# Redesigning an antibody Fv against a bacterial transcriptional regulator

The target, a transcriptional regulator from Pseudomonadota: MLTRLLQRLTGERQAEAPKTAATETYKGFTIHAAPRKDDDGWRVAGRIERETDAGTQSHEFIRADAFPDQDAAVTVTLRKAQQMIDQLGPRVFDQTR

The starting antibody Fv: VH: EVQLVESGPGLVKPSETLSLTCTVSRFSNLFYKWTWIRQPPGKGLEWIGGIDPFVGPYYSSWAKSRVTISVDTSKNQFSLKLSSVTAADTAVYYCARRRDSIDKVTDIIDLWGQGTLVTVSS VL: DIQMTQSPSSLSASVGDRVTITCQSIKSSSLNSIGWYQQKPGKAPKLLIYEASSLESGVPSRFSGSGSGTDFTLTISSLQPEDFATYYCAGLGALGNLYTFGQGTKVEIK

Every structure and outcome here reflects a computer prediction of the interface, and none was measured in a lab.

## The heavy chain and the target's charged loop

The first step combined H:K33R, H:V55K and L:S30A (H: and L: mark the binder's heavy and light chains, each numbered sequentially; residues without a prefix are the target's). H:Lys33 had formed a salt bridge with Asp65, H:Val55 had rested against Phe67 and Val76, and L:Ser30 had grazed Asp38, Asp40 and Arg43.

The variant ranked lower, with no dependable binding pose. Putting lysine on a hydrophobic patch may have been costly, though any of the substitutions could be responsible. The starting design remained the current lead.

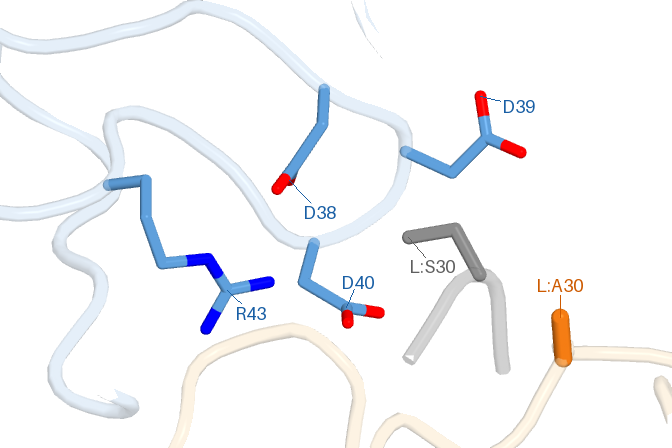
L:S30A overlaid on the earlier pose near Asp38, Asp39, Asp40 and Arg43, with the old side chain gray, the new one orange and target residues blue. Each close-up shows one of several predicted models, with close polar atoms joined by dashes; the description keeps to bonds found in a majority of the models.

H:F31Y added a hydroxyl to a CDR-H1 ring that had no consistent target contact. The ranking held level. Tyrosine only brushed Leu88, probably too little to matter, and was not kept.

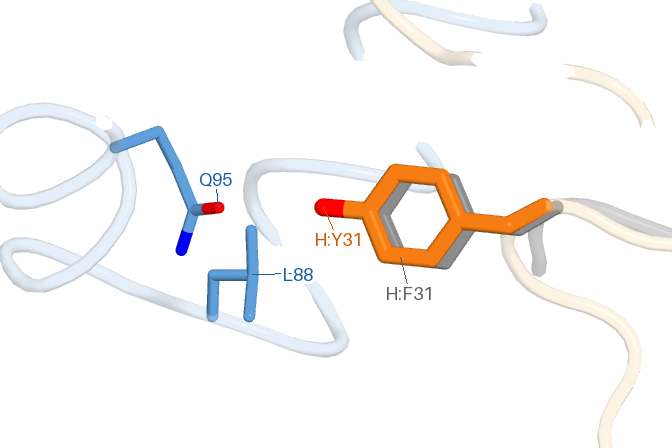
H:F31Y beside Leu88 and Gln95.

Next came H:F31T, H:I102K and L:K27H. H:Phe31 had no regular partner, H:Ile102 lay against Met84, and L:Lys27 skimmed Asp39. The result was a predicted loss, and the model could not place the binder reliably. One plausible cause is the lysine at H:102, which brought positive charge toward a nonpolar contact near Arg63 and Lys80.

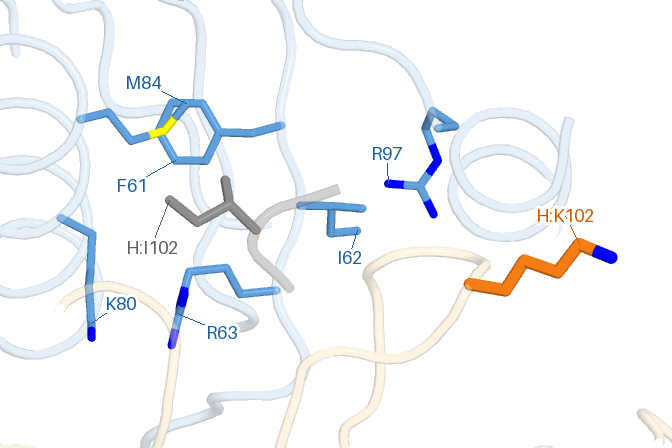
H:I102K overlaid on the earlier pose among Phe61, Ile62, Arg63, Lys80, Met84 and Arg97.

H:D52V, L:A94L and L:L95F put hydrophobic side chains in two loops. H:Asp52 had paired with Lys80 while sitting close to the like-charged Asp65. L:Ala94 had grazed Asp40, and L:Leu95 had leaned on Pro68 and shared a backbone hydrogen bond with Ala66.

This variant also ranked lower and lacked a trustworthy pose. Valine cannot form the Lys80 salt bridge, although added bulk in CDR-L3 could also have contributed.

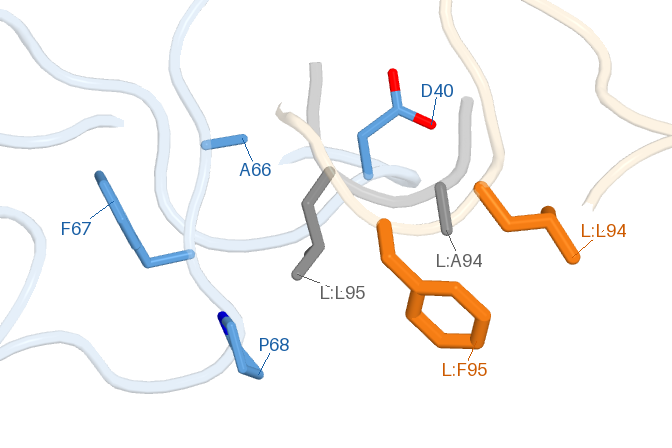
L:L95F and L:A94L overlaid on the earlier pose near Asp40, Ala66, Phe67 and Pro68.

## CDR-H3 and the strand around Ile62

The following step made H:L30S, H:V55L and H:D103W. H:Leu30 had touched Gln83 and Gln87, H:Val55 had covered Phe67 and Val76, and H:Asp103 had formed a salt bridge with Arg97.

The modelled interface came out about even, so the lead stayed. In a shifted pose, serine hydrogen-bonded to Gln87, leucine met Val76 and Lys80, and tryptophan lay against His59 and Leu88 while bonding to the Asp94 backbone. These additions may have been offset by losing the Arg97 salt bridge and L:Leu95's bond to Ala66.

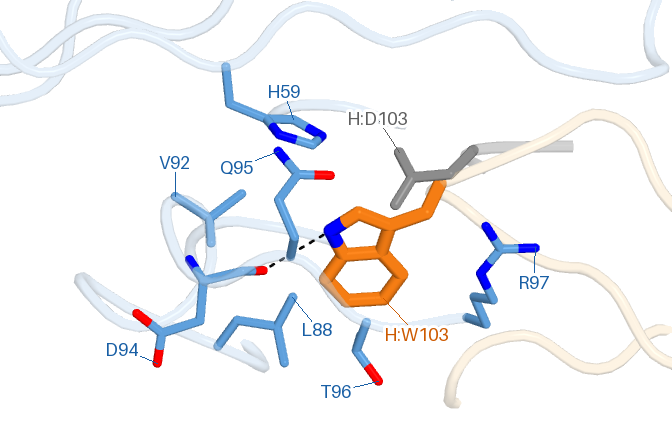
H:D103W with His59, Leu88, Asp94 and Arg97.

H:V105P changed a CDR-H3 residue that sat against Ile62. The modelled interface improved, and this became the current lead. Proline kept the same partner, so that contact does not explain the gain. Its ring restricts the backbone and may have held the loop in a suitable shape.

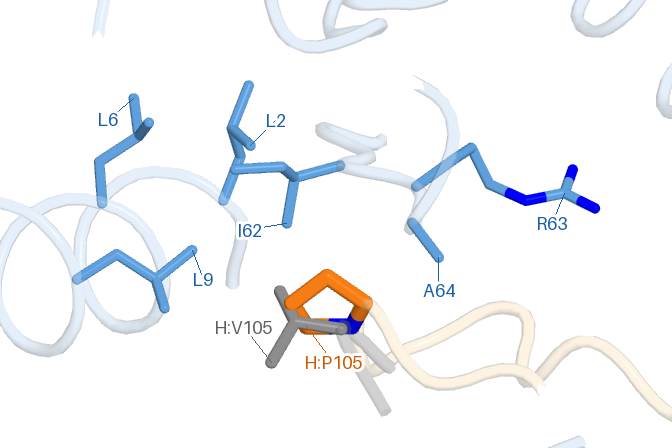
H:V105P near Ile62, Arg63, Ala64 and the target's Leu2, Leu6 and Leu9.

H:D52S, H:K104R and L:S28I were tried on the proline variant. H:Asp52 had its Lys80 salt bridge, H:Lys104 just reached Ile62, and L:Ser28 had no lasting contact.

Together they were expected to hurt. Neither the serine nor the isoleucine engaged the target, and arginine only grazed Ile62 and Arg63. H:Leu30 gained contacts with Arg63, Gln83 and Met84, but losing the salt bridge may have outweighed them.

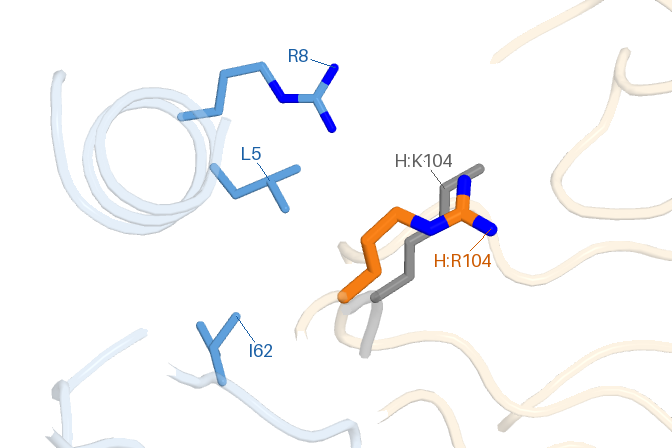
H:K104R near Ile62 and the target's Leu5 and Arg8.

Another step joined H:D52L, H:D103T and L:N97Y. H:Asp52 was paired with Lys80, while H:Asp103 now only brushed His59, Gln95 and Arg97. L:Asn97 lightly touched Asp65 and Phe67.

The design ranked lower. Leucine found Phe67, threonine stayed marginal, and tyrosine spread across Ala66, Phe67 and Pro68. However, the pose moved, costing H:Asp100 its salt bridge to Arg63 and H:Val55 its contact with Val76. The new packing apparently did not make up for the lost charge pairs.

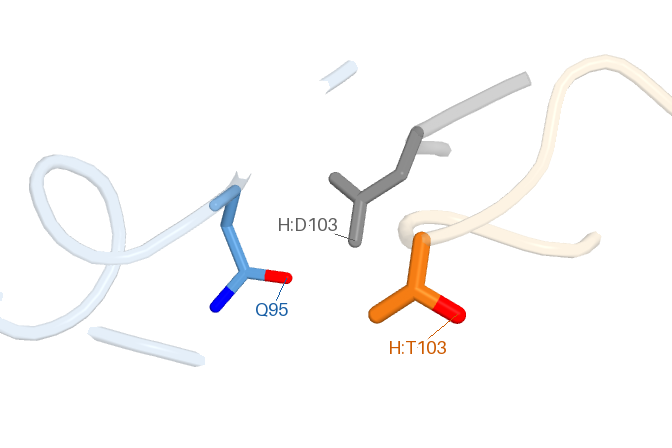
H:D103T near Gln95, with the old binder overlaid on the new pose.

## Around Asp65 and Lys80

H:D52E lengthened the acid paired with Lys80. It came with H:F54Q, where phenylalanine had rested on Gln83 and bonded through its backbone to Arg79, and L:L92A, where leucine had grazed Ala64.

The predicted loss was large, and no reliable pose emerged. Glutamate kept the charge, so a longer reach beside Asp65 may have been a problem, as may the loss of nonpolar surface at H:54.

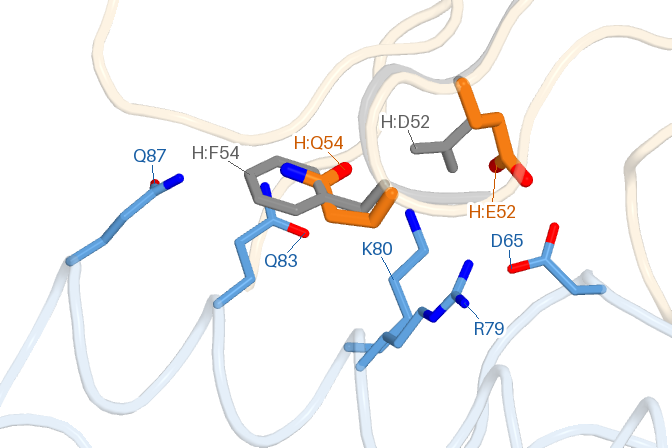
H:F54Q and H:D52E overlaid on the earlier pose near Asp65, Arg79, Lys80, Gln83 and Gln87.

H:K33H, made alone, replaced the lysine that bridged to Asp65. The design ranked far lower, and the model no longer settled on a pose. Histidine is shorter and mostly neutral, so it probably could not sustain that pairing. Arginine had also appeared here in a lower-ranked variant, leaving lysine the only supported choice.

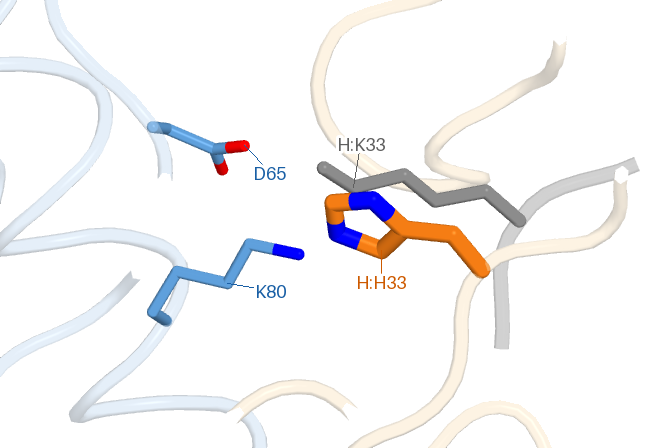
H:K33H beside Asp65 and Lys80.

## CDR-L3 and the helix facing CDR-H2

L:A94S altered a residue in glancing contact with Asp40. The prediction was essentially unchanged. Serine's contact was just as faint, suggesting its hydroxyl found nothing useful, and alanine stayed.

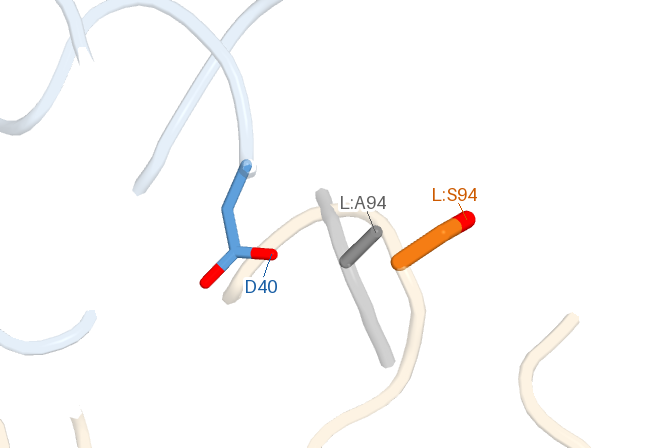
L:A94S next to Asp40.

H:F31Y then returned alongside H:F54L and L:L95R. In the current lead, H:Phe31 lay against Arg63, Gln83 and Met84. H:Phe54 touched Gln83 and bonded to Arg79, and L:Leu95 rested on Pro68.

This was a predicted gain, and all three were carried forward. Arginine hydrogen-bonded to the backbones of Asp40 and Ala66 and lay along Ala66 and Pro68, a good use of a long chain with a polar tip. Leucine fitted against Lys80 and Gln83. Tyrosine made only light contacts, while neighboring H:Leu30 gained Gln83, Met84 and Leu88. The credit cannot be assigned to any one substitution.

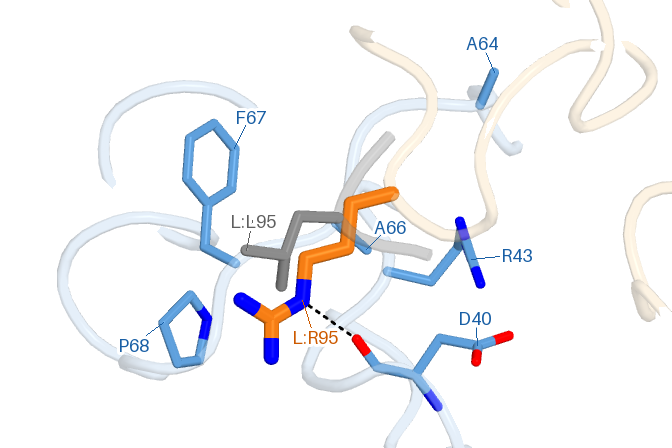
L:L95R among Asp40, Arg43, Ala64, Ala66, Phe67 and Pro68.

H:L54Y put an aromatic ring back where leucine had touched Lys80 and Gln83. The modelled interface deteriorated. Tyrosine contacted Arg79 and hydrogen-bonded to Gln83, but it gave up Lys80, and H:Leu30 lost Leu88. The smaller leucine probably let the binder sit more closely along this helix.

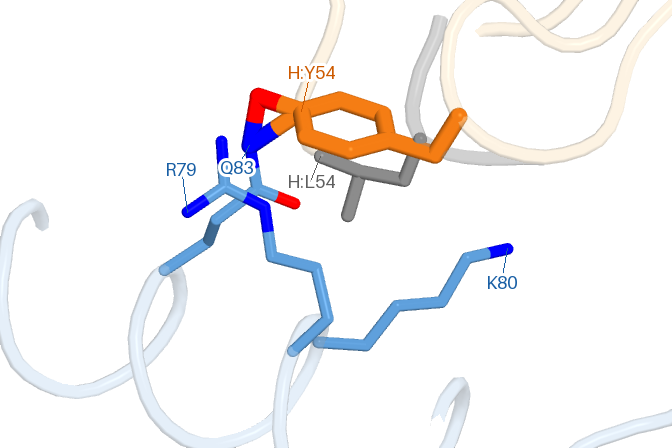
H:L54Y beside Arg79, Lys80 and Gln83.

## The stretch from Phe61 to Phe67

H:I102V and L:N97F came together. H:Ile102 had contacted Arg63 and Arg97 and shared a backbone hydrogen bond with Ile62, whereas L:Asn97 had no stable partner.

The pair ranked higher and became the current lead. Valine kept the backbone bond and met Phe61, and phenylalanine settled against Asp65 and Phe67. H:Asp100 lost a salt bridge to Lys80, but H:Lys33 also lost an unfavorable approach to that lysine. Filling unused space at L:97 may have helped, though tyrosine there had been part of a lower-ranked combination.

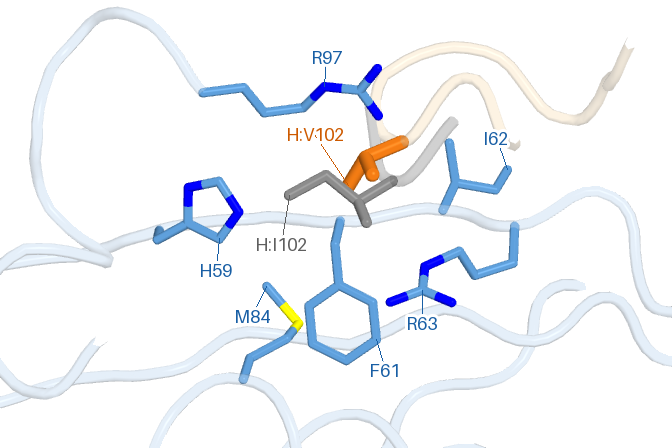
H:I102V among His59, Phe61, Ile62, Arg63, Met84 and Arg97.

The next substitutions were H:D100E, H:T106S and L:S33Y. H:Asp100 paired with Arg63 close to Asp65, H:Thr106 brushed Ala64, and L:Ser33 had no regular target contact.

The modelled interface improved, and the lead took all three. Glutamate bridged both Arg63 and Lys80 and lay along Arg63, though it remained near Asp65. Its extra reach is the likeliest explanation, since the other two positions gained no contacts, but it was not tested alone.

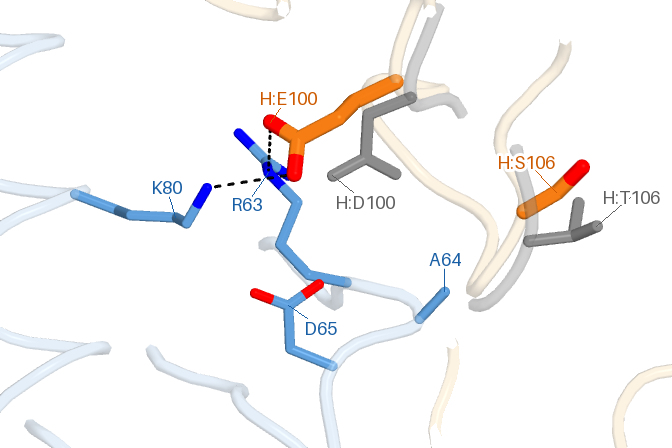
H:D100E and H:T106S near Arg63, Ala64, Asp65 and Lys80.

## CDR-H1 between the helix and Arg63

H:L30S, H:V55I and H:D107A followed. H:Leu30 spanned Gln83, Met84, Gln87 and Leu88, H:Val55 covered Phe67 and Val76, and H:Asp107 grazed Ala64.

The ranking hardly moved, and none was kept. Serine hydrogen-bonded to Gln87 and, through its backbone, to Arg63. Isoleucine kept valine's partners, and alanine had none. The new bonds may have been balanced by H:Glu100 losing Arg63.

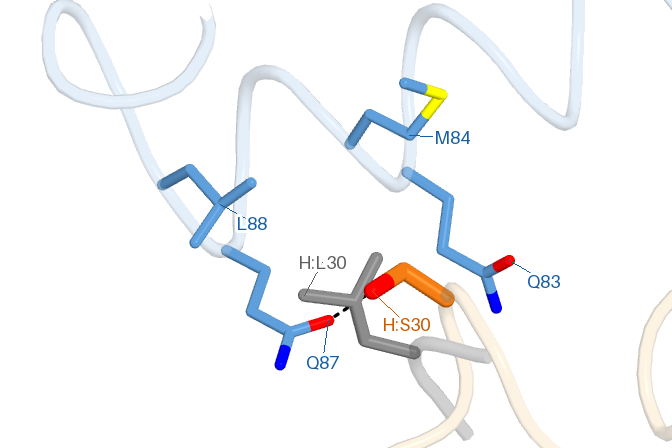
H:L30S beside Gln83, Met84, Gln87 and Leu88.

Another combination was H:Y31N, H:S101L and L:R95Y. H:Tyr31 leaned on Arg63 and hydrogen-bonded to Gln95, H:Ser101 skimmed Ile62 and Arg63, and L:Arg95 linked Asp40 with Ala66 and Pro68.

These were expected to hurt. Asparagine bonded to Arg63 but missed Gln95, and leucine added little. The new tyrosine made broad contact, yet L:Ser30 and L:Ala94 lost Asp40, and L:Ala94 also lost its bond to Arg43. A rigid ring may have displaced its neighbors from that loop.

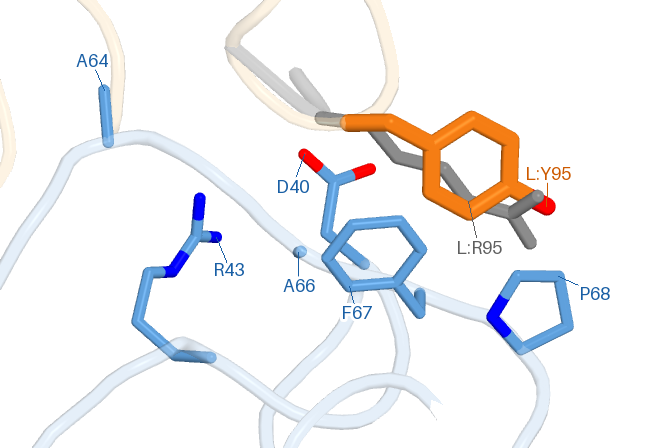
L:R95Y among Asp40, Arg43, Ala64, Ala66, Phe67 and Pro68.

H:Y31W and H:S106R enlarged the tyrosine touching Arg63 and Gln95 and the serine grazing Ala64. The variant ranked lower. Tryptophan contacted Arg63 and Met84 without the Gln95 bond, and H:Glu100 no longer lay along Arg63. The new arginine still only brushed Ala64. Losing tyrosine's hydroxyl may have mattered, as may adding positive charge near Arg63.

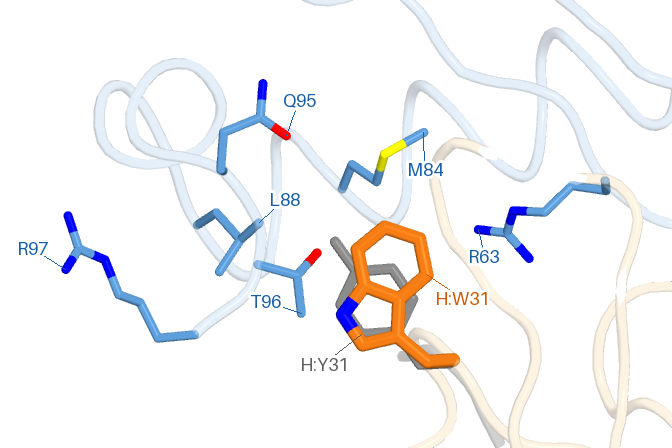
H:Y31W near Arg63, Met84, Leu88, Gln95 and Arg97.

## What this target wants

The best design was the lead formed by H:D100E, H:T106S and L:S33Y. It also carried H:V105P, H:F31Y, H:F54L, L:L95R, H:I102V and L:N97F, and it ranked far higher than the start, with a confidently predicted interface.

Its sequence: VH: EVQLVESGPGLVKPSETLSLTCTVSRFSNLYYKWTWIRQPPGKGLEWIGGIDPLVGPYYSSWAKSRVTISVDTSKNQFSLKLSSVTAADTAVYYCARRRESVDKPSDIIDLWGQGTLVTVSS VL: DIQMTQSPSSLSASVGDRVTITCQSIKSSSLNYIGWYQQKPGKAPKLLIYEASSLESGVPSRFSGSGSGTDFTLTISSLQPEDFATYYCAGLGARGFLYTFGQGTKVEIK

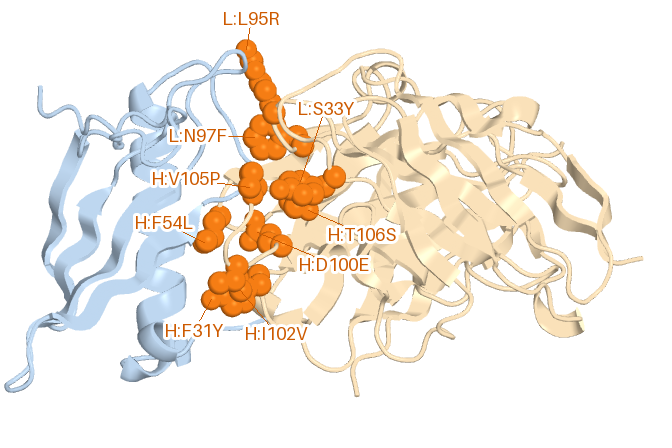
The final complex, with the target pale blue, the binder pale orange and side chains that differ from the start as orange spheres.

The predictions favored matched charges at the center: lysine at H:33 for Asp65, aspartate at H:52 for Lys80, and glutamate at H:100 for Arg63 and Lys80. Every variant that replaced H:Lys33 or H:Asp52 ranked lower, although H:Asp52 was never changed alone.

Around those charges, they favored modest nonpolar side chains: leucine at H:54 along the helix, valine at H:55 over Phe67 and Val76, valine at H:102, and proline at H:105 against Ile62. H:30 appeared to accept leucine or serine. The best design also used tyrosine at H:31 to reach Arg63 and Gln95, arginine at L:95 to span Asp40 and Pro68, and phenylalanine at L:97 against Phe67.

The clearest things to avoid were histidine at H:33 and tyrosine at H:54. Lysine at the nonpolar H:55 and H:102 sites was also suspect, though seen only in combinations. Larger side chains that made new contacts often brought no predicted gain when existing contacts were lost along the way.